The surface that this antibody Fv covers on the ribonuclease P protein component from Cytophagales takes in one side of a helix, part of a beta sheet and several loops rich in arginine.

Target sequence: MSQTFKKYERLCHKKVIESLFDRGNPLNKSFAVYPIRVIYQKTEKEQLAPKVLFSVSKRSFKKAVDRNLLKRRLREAYRLHKSLVSNPQLNIVFLYTPRVETSYQEIEKAMVSILQRIQ

Starting binder: VH: QVQLQQSGPRLVRPSQTLSLTCAISGDSVSSRGIEWSWIRQSPSRGLEWLGRTIYLSEWKNYYAVSVKSRITVNPDTSRNQFTLQLNSVTPEDTALYYCARFGDDRPGVQYFEYWGQGTLVTVSS VL: QSALTQPASVSGSPGQSITISCTGTSSNNLEYKEVSWYQQHPDKAPKVLLYDVSFRPSGVSSRFSGSKSGNTASLTISGLQAEDQADYHCSSYTDSVEDVFGGGTKLTVL

A model of the two together, with the target as the first chain:
């Protein structure tokens, strides 16, 4: 019902974030729908909704303004379509993978496809 | 830019330890989330990944099952390098050995982008 | 033999398109995994062409494209050129995240 993005939906715990970035971690699942790669894991901790992080590489986009624009597009696409994910016990990272900017429409289409596939 | 420079002996006798060093310039071996790997290549086996070291909140090592009992990959932050140590070698360990960097500062770019020049190691009596 | 299966060789004439396959095994099923492709000229280290099935790094020609269906990934080279003559390797990882490579495909340009 709600399409807001609340503070408790933000993935902030350093060790959890690092565990998602370790591809050797057997708890992680990952796939891509251009221009997004998703990495996610189930958690045993009770939480009200999935905890999510949006990431854009400094190597790909050196200016903070460019990275913040892409993060905003990712976050907005997630916020509008997050009801597609029924399981609140997920920690999720959305990675913007290209080295060039893509449109909001491309990002939104990919986000919907991703959210339909993760359980 | 990032460059990987390999060094080490080219001839090793059976049962001895093969030791190679990969010196890094343009990056740090302790760069968070970057994987530093050893990969070898032979005509009969093609490319074989041997193992990697990665720093996140701590150092972690992952090794191929085929060599797990004999391999160590060690980072050296003071010299900005990482090493391969492969014990109890046989002629089947004869190969062209590469060090390689996988990933970037974010996991969104996931491939072996930078490779060392290669070191042909012969294991022979 | 190799963890991923590729044809040993393929050939094509300049200007044509060719496709190189990469098929996993039961222990190295590719269906939900990243796949990368590397080009290797004689006496050179491998150079990445594609990562995560179809993404091209900066500087790689759009003549190189990739796809995956089930347990088989494919590299397609369109507008074949003489300098495309090289070995091509696919790469992925096991469920325990050991990196694995195909046996390689030698491409001959006529």
């Amino acid at each position: 019902m709600s399409q807001t993005f609340k503070k408790y939906e933000r993935l902030c715990h350093k060790k959890v974030i690092e565990s998602l970035f370790d591809r050797g971690n057997p708890l992680n699942k990952s796939f891509a729908v251009y221009p997004i790669r998703v990495i996610y894991q189930k958690t045993e901790k009770e939480q009200l909704a999935p905890k999510v992080l949006f990431s854009v590489s400094k190597r790909s986009f050196k200016k903070a303004v460019d990275r913040n624009l892409l993060k905003r597009r990712l976050r907005e696409a997630y916020r509008l379509h997050k009801s597609l994910v029924s399981n609140p016990q997920l920690n999720i990272v959305f990675l913007y993978t290209p080295r060039v900017e893509t449109s909001y429409q491309e990002i939104e289409k990919a986000m919907v496809s991703i959210l339909q596939r993760i359980q | 830019q990032v460059q990987l420079q390999q060094s080490g002996p080219r001839l090793v006798r059976p049962s001895q330890t093969l030791s190679l060093t990969c010196a890094i310039s343009g990056d740090s071996v302790s760069s968070r989330g970057i994987e530093w790997s050893w990969i070898r290549q032979s005509p009969s086996r093609g490319l074989e990944w041997l193992g990697r070291t990665i720093y996140l909140s701590e150092w972690k090592n992952y090794y191929a099952v085929s060599v797990k009992s004999r391999i160590t990959v060690n980072p050296d932050t003071s010299r900005n390098q990482f090493t391969l140590q492969l014990n109890s070698v046989t002629p089947e360990d004869t190969a062209l050995y590469y060090c390689a960097r996988f990933g970037d500062d974010r996991p969104g770019v996931q491939y072996f982008e930078y490779w060392g020049q290669g070191t042909l190691v012969t294991v022979s009596s | 033999q190799s963890a991923l299966t590729q044809p040993a060789s393929v050939s094509g004439s300049p200007g044509q398109s060719i496709t190189i396959s990469c098929t996993g095994t039961s222990s190295n099923n590719l269906e939900y995994k990243e796949v990368s492709w590397y080009q290797q000229h004689p006496d050179k280290a491998p150079k990445v062409l594609l990562y995560d099935v179809s993404f091209r790094p900066s500087g790689v020609s759009s003549r190189f494209s990739g796809s995956k269906s089930g347990n088989t990934a494919s590299l397609t080279i369109s507008g074949l050129q003489a300098e495309d003559q090289a070995d091509y390797h696919c790469s992925s990882y096991t469920d325990s995240v050991e990196d694995v490579f195909g046996g390689g495909t030698k491409l001959t340009v006529l």

Nothing here is measured by experiment; structures and binding effects alike are computational predictions. Numbering runs sequentially along each chain. Binder residues are marked heavy or light, and each variant is compared with the template, the best design so far.

We begin with heavy F to L at position 102 and G to H at position 103. The phenylalanine rests against target R23, while the glycine has no steady partner. This variant is predicted to associate about as readily as the template, which stays. Leucine keeps the contact and histidine only grazes target R59, which may be why little changes.

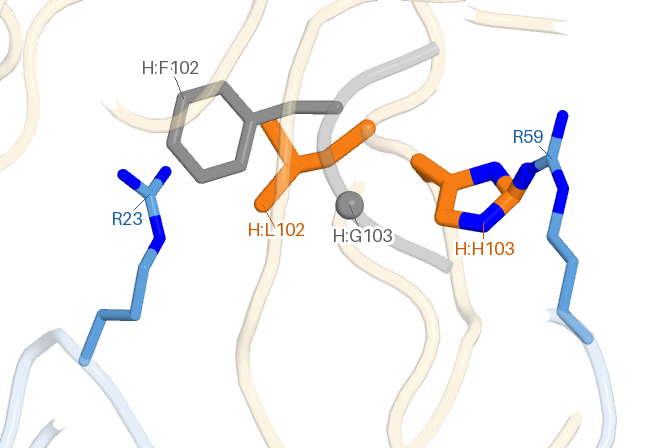
Heavy F to L at position 102 and G to H at position 103, with old side chains gray, new ones orange, and target R23 and R59 blue. Each close-up shows one of several predicted models, with close polar atoms joined by dashes; the text counts only contacts that most of the models share.

Next come heavy G to Y at position 33 and V to Y at position 109, where neither old residue steadily touches the target. Given these substitutions, the model expects improved binding, and both enter the template. Heavy Y33 lies against target F21, and heavy Y109 hydrogen-bonds to target T97. The larger side chains probably bridge gaps, though their contributions cannot be separated.

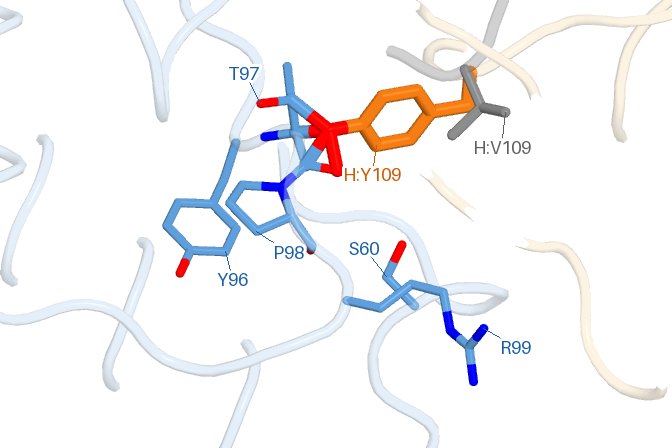
Heavy V to Y at position 109, with target S60, T97 and R99.

Heavy D to R at position 105 replaces a residue with no steady contact in this template. Predicted binding improves, and the arginine is carried forward. The pose shifts, setting it against target I39 and near the like charge of target R37, while the heavy P107 backbone hydrogen-bonds to target S57. The added packing may outweigh the repulsion.

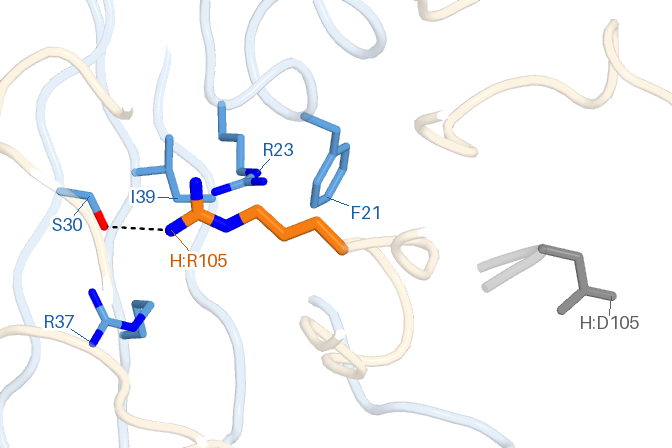
Heavy D to R at position 105, with target R37 and I39, the old binder overlaid on the new pose.

Now consider heavy P to E at position 107, where proline offers only that backbone bond. The substitution appears highly beneficial to modelled binding and joins the template. Glutamate keeps the bond and adds hydrogen bonds to target S57 and the backbone of target K58 and R59. Backbone NH groups in a basic loop make good partners for a carboxylate, which likely explains the gain.

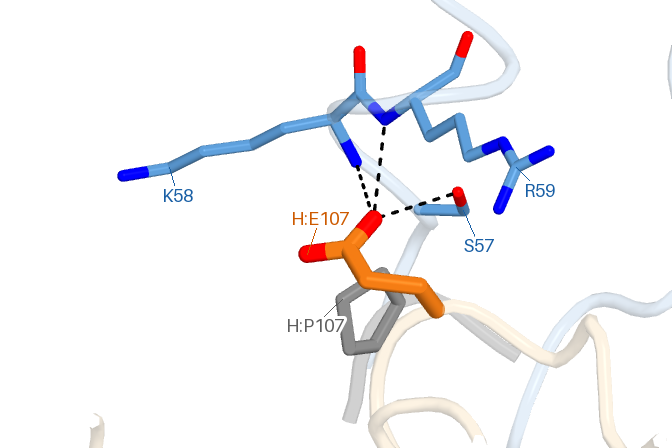
Heavy P to E at position 107, with target S57, K58 and R59.

Heavy R to D at position 105 comes with R to L at position 106. Both arginines touch target F21, and the first also meets target I39. The variant loses much predicted affinity. In a shifted pose, leucine still reaches target F21, but aspartate has no steady partner and heavy E107 loses part of its hold. These losses plausibly matter, though neither substitution is isolated.

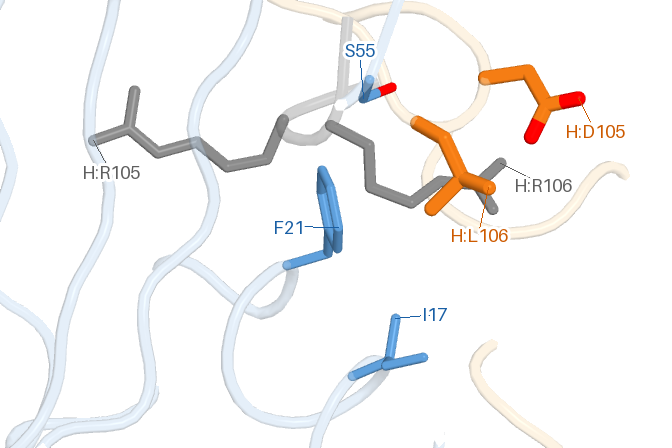
Heavy R to D at position 105 and R to L at position 106, with target F21 and S55, the old binder overlaid on the new pose.

Another variant pairs heavy F to L at position 102, beside target R23, with E to G at position 107, bonded to target S57 through R59. It is predicted to associate far less readily than the template. Leucine again keeps its contact, whereas glycine merely brushes the loop, making the missing carboxylate the likelier cause.

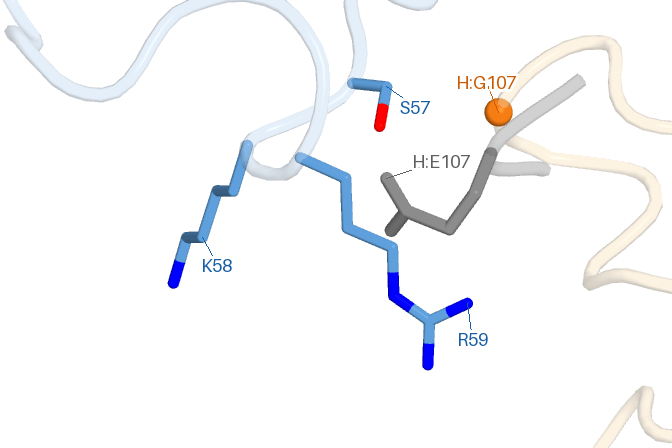
Heavy E to G at position 107, with target S57, K58 and R59.

Take heavy S to D at position 57 with light F to V at position 55. The serine hydrogen-bonds to target E18, and the phenylalanine skims target Y34. Here the model expects diminished binding. Aspartate forms a salt bridge with target K14 but sits near target E18, and valine scarcely reaches target R99. Repulsion between the acids may be responsible, as may the lost ring.

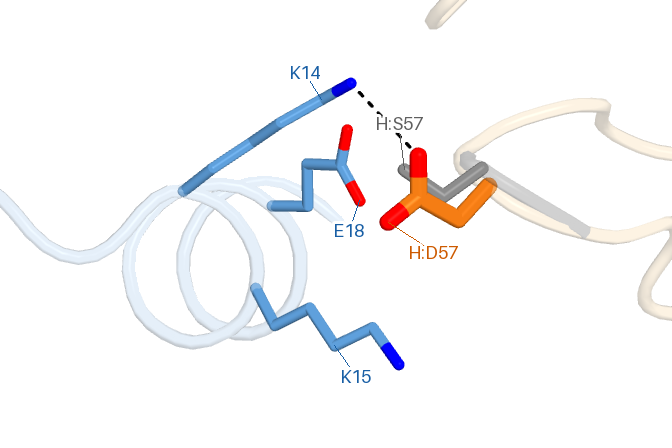
Heavy S to D at position 57, with target K14 and E18.

Heavy R to E at position 105 reverses a charge near target R37, in a side chain touching target F21 and I39. Predicted binding is severely impaired. Glutamate keeps that packing and forms a salt bridge with target R37, but light D52 loses its own bridge to that residue. The two acids may compete, though the contacts hardly explain so large a drop.

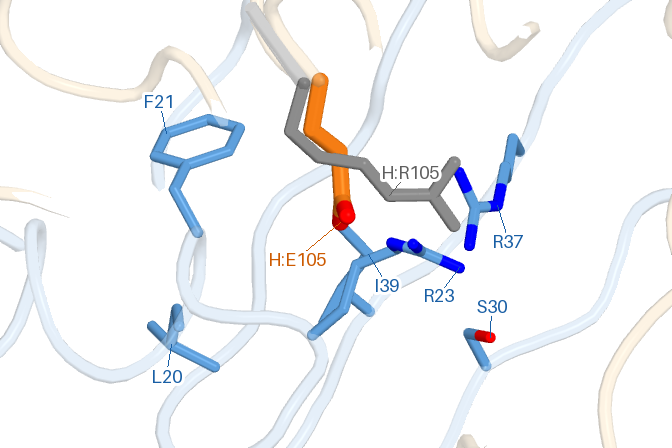
Heavy R to E at position 105, with target F21, R37 and I39.

Heavy R to Y at position 105 replaces the same arginine with a neutral ring. This appears detrimental to modelled binding. Tyrosine lies against target F21, R23 and I39, yet the light D52 salt bridge again disappears. Packing alone seems insufficient, and arginine may better preserve the surrounding contacts.

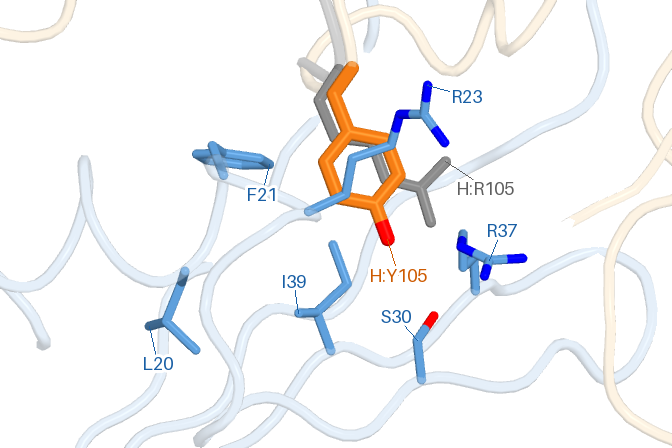
Heavy R to Y at position 105, with target F21, R23 and I39.

With heavy E to Q at position 107, the acid bonded to target S57 through R59 becomes an amide. The variant loses predicted affinity. Glutamine still bonds to target S57 and K58 but no longer engages target R59, suggesting that the loop prefers a charged group with two accepting oxygens.

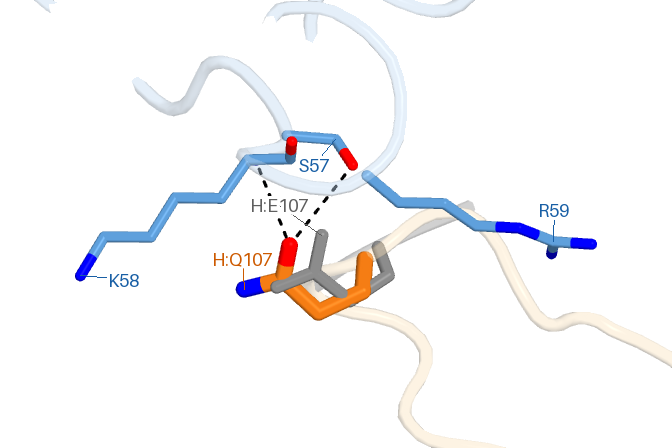
Heavy E to Q at position 107, with target S57, K58 and R59.

Heavy R to E at position 52 changes an arginine lying close to target R23. The variant is expected to associate far less readily than the template. A salt bridge to target R23 forms, but heavy F102 loses its packing there and heavy R105 leaves target F21 and I39. The new charge pair apparently comes at its neighbours' expense.

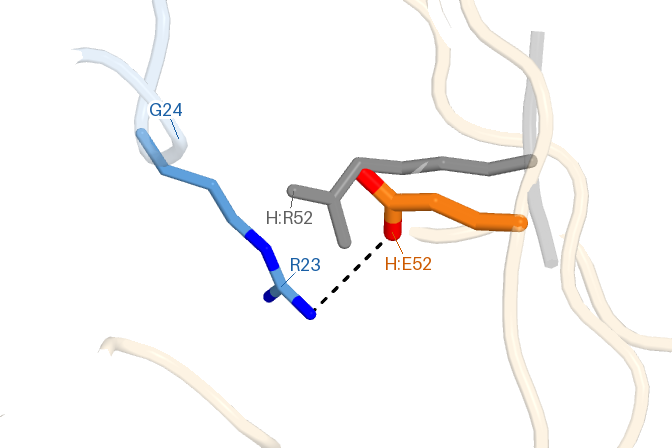
Heavy R to E at position 52, with target R23 and G24.

Heavy E to A at position 107 puts a methyl group where glutamate meets target S57 through R59. The model expects greatly diminished binding. Alanine has only glancing contact with target S57, and no other contacts change, which points to the glutamate's own interactions as the reason.

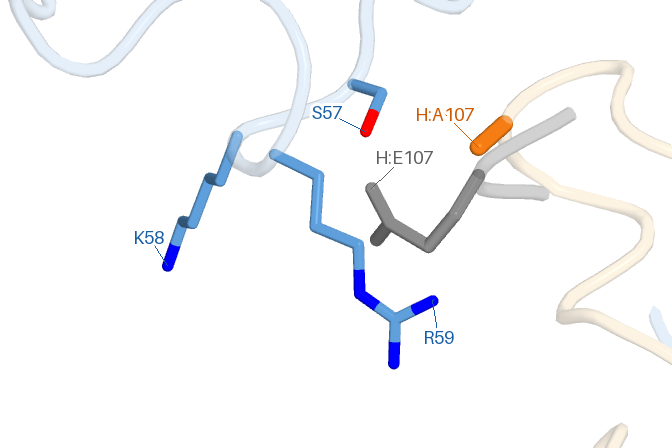
Heavy E to A at position 107, with target S57, K58 and R59.

Now combine heavy R to K at position 52, near target R23, with L to D at position 56, which leans on target E18 and D22. Computed binding is badly impaired. Lysine stays near target R23, aspartate finds no steady partner, and the pose shifts, taking heavy Y33 off the helix. The target's two acids may repel the aspartate, but the lysine could also contribute.

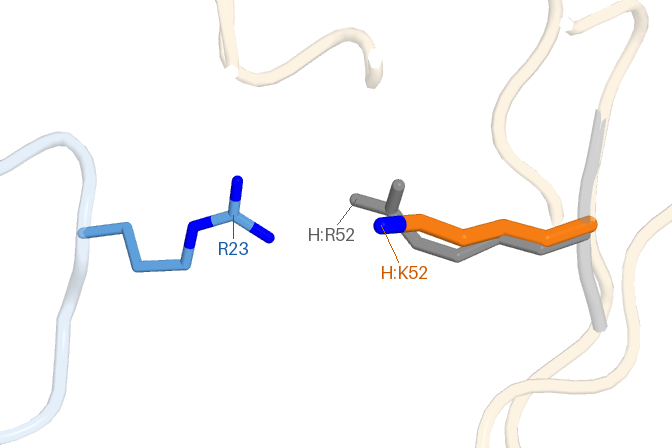
Heavy R to K at position 52, with target R23, the old binder overlaid on the new pose.

Heavy L to H at position 56 alters only the leucine resting on target E18 and D22. It appears strongly detrimental to predicted binding. Histidine touches both and adds a hydrogen bond to the target E18 backbone, while heavy E107 and Y111 lose contacts with target R59. The local contacts do not explain the penalty.

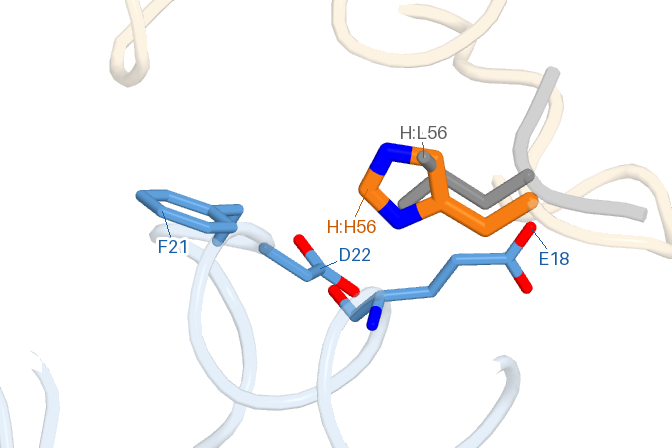
Heavy L to H at position 56, with target E18, F21 and D22.

Light E to D at position 34 shortens an acid lying against target R37. The variant loses modelled affinity. Aspartate forms a salt bridge with that arginine but gives up the packing, so the extra methylene may matter.

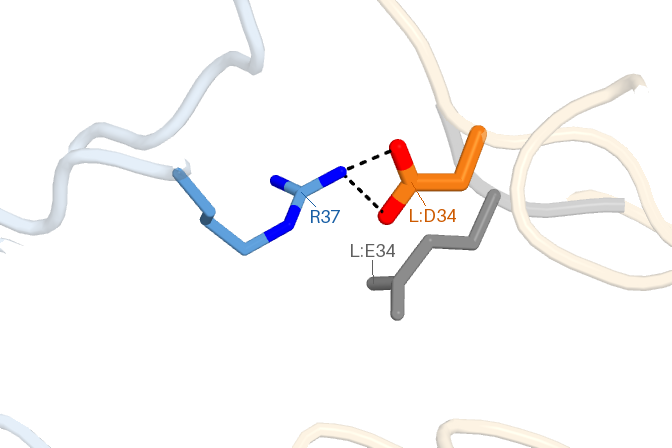
Light E to D at position 34, with target R37.

Light R to S at position 56 changes a residue whose backbone hydrogen-bonds to target R99. The variant is predicted to associate about as readily as the template, which stays. Serine keeps the bond, presumably because it needs no particular side chain.

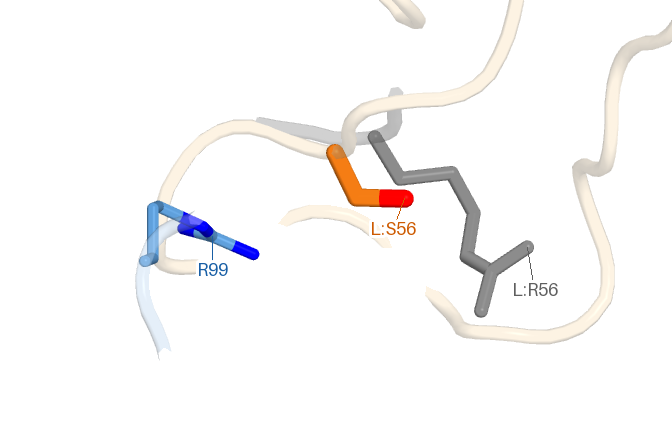
Light R to S at position 56, with target R99.

The best design overall carries four heavy substitutions: G to Y at position 33, D to R at position 105, P to E at position 107 and V to Y at position 109. It is predicted to bind far better than the start, through a confidently modelled interface.

Its sequence: VH: QVQLQQSGPRLVRPSQTLSLTCAISGDSVSSRYIEWSWIRQSPSRGLEWLGRTIYLSEWKNYYAVSVKSRITVNPDTSRNQFTLQLNSVTPEDTALYYCARFGDRREGYQYFEYWGQGTLVTVSS VL: QSALTQPASVSGSPGQSITISCTGTSSNNLEYKEVSWYQQHPDKAPKVLLYDVSFRPSGVSSRFSGSKSGNTASLTISGLQAEDQADYHCSSYTDSVEDVFGGGTKLTVL

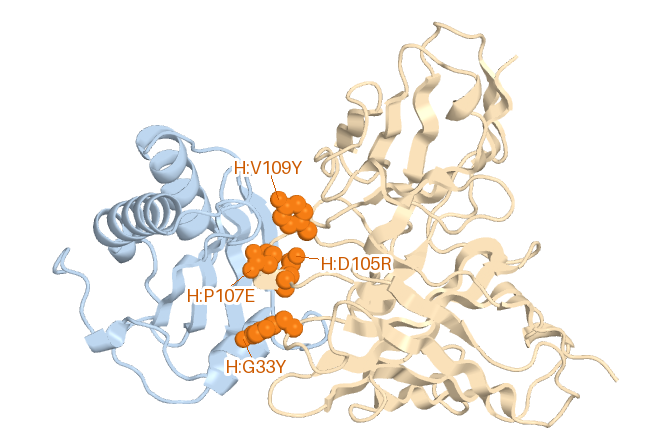
The whole final complex, with the target pale blue, the binder pale orange and side chains that differ from the start as orange spheres.

The predictions most clearly favor glutamate at heavy position 107, hydrogen-bonded into the target loop from S57 to R59. Glutamine falls short there, and alanine far shorter. They favor arginine at heavy position 105, against target F21 and I39, over tyrosine and especially over an acid. Tyrosines at heavy positions 33 and 109 are favored as a pair, one ending up on target E18 and F21, the other on target R59, S60 and R99.

Around these, the predictions favor keeping leucine at heavy position 56, arginine at heavy position 52 and glutamate at light position 34. They argue against histidine at heavy position 56 and, more tentatively, against acids facing target E18 and D22. Although this target is rich in positive charge, they also argue against adding a salt bridge at the cost of existing packing or charge pairs.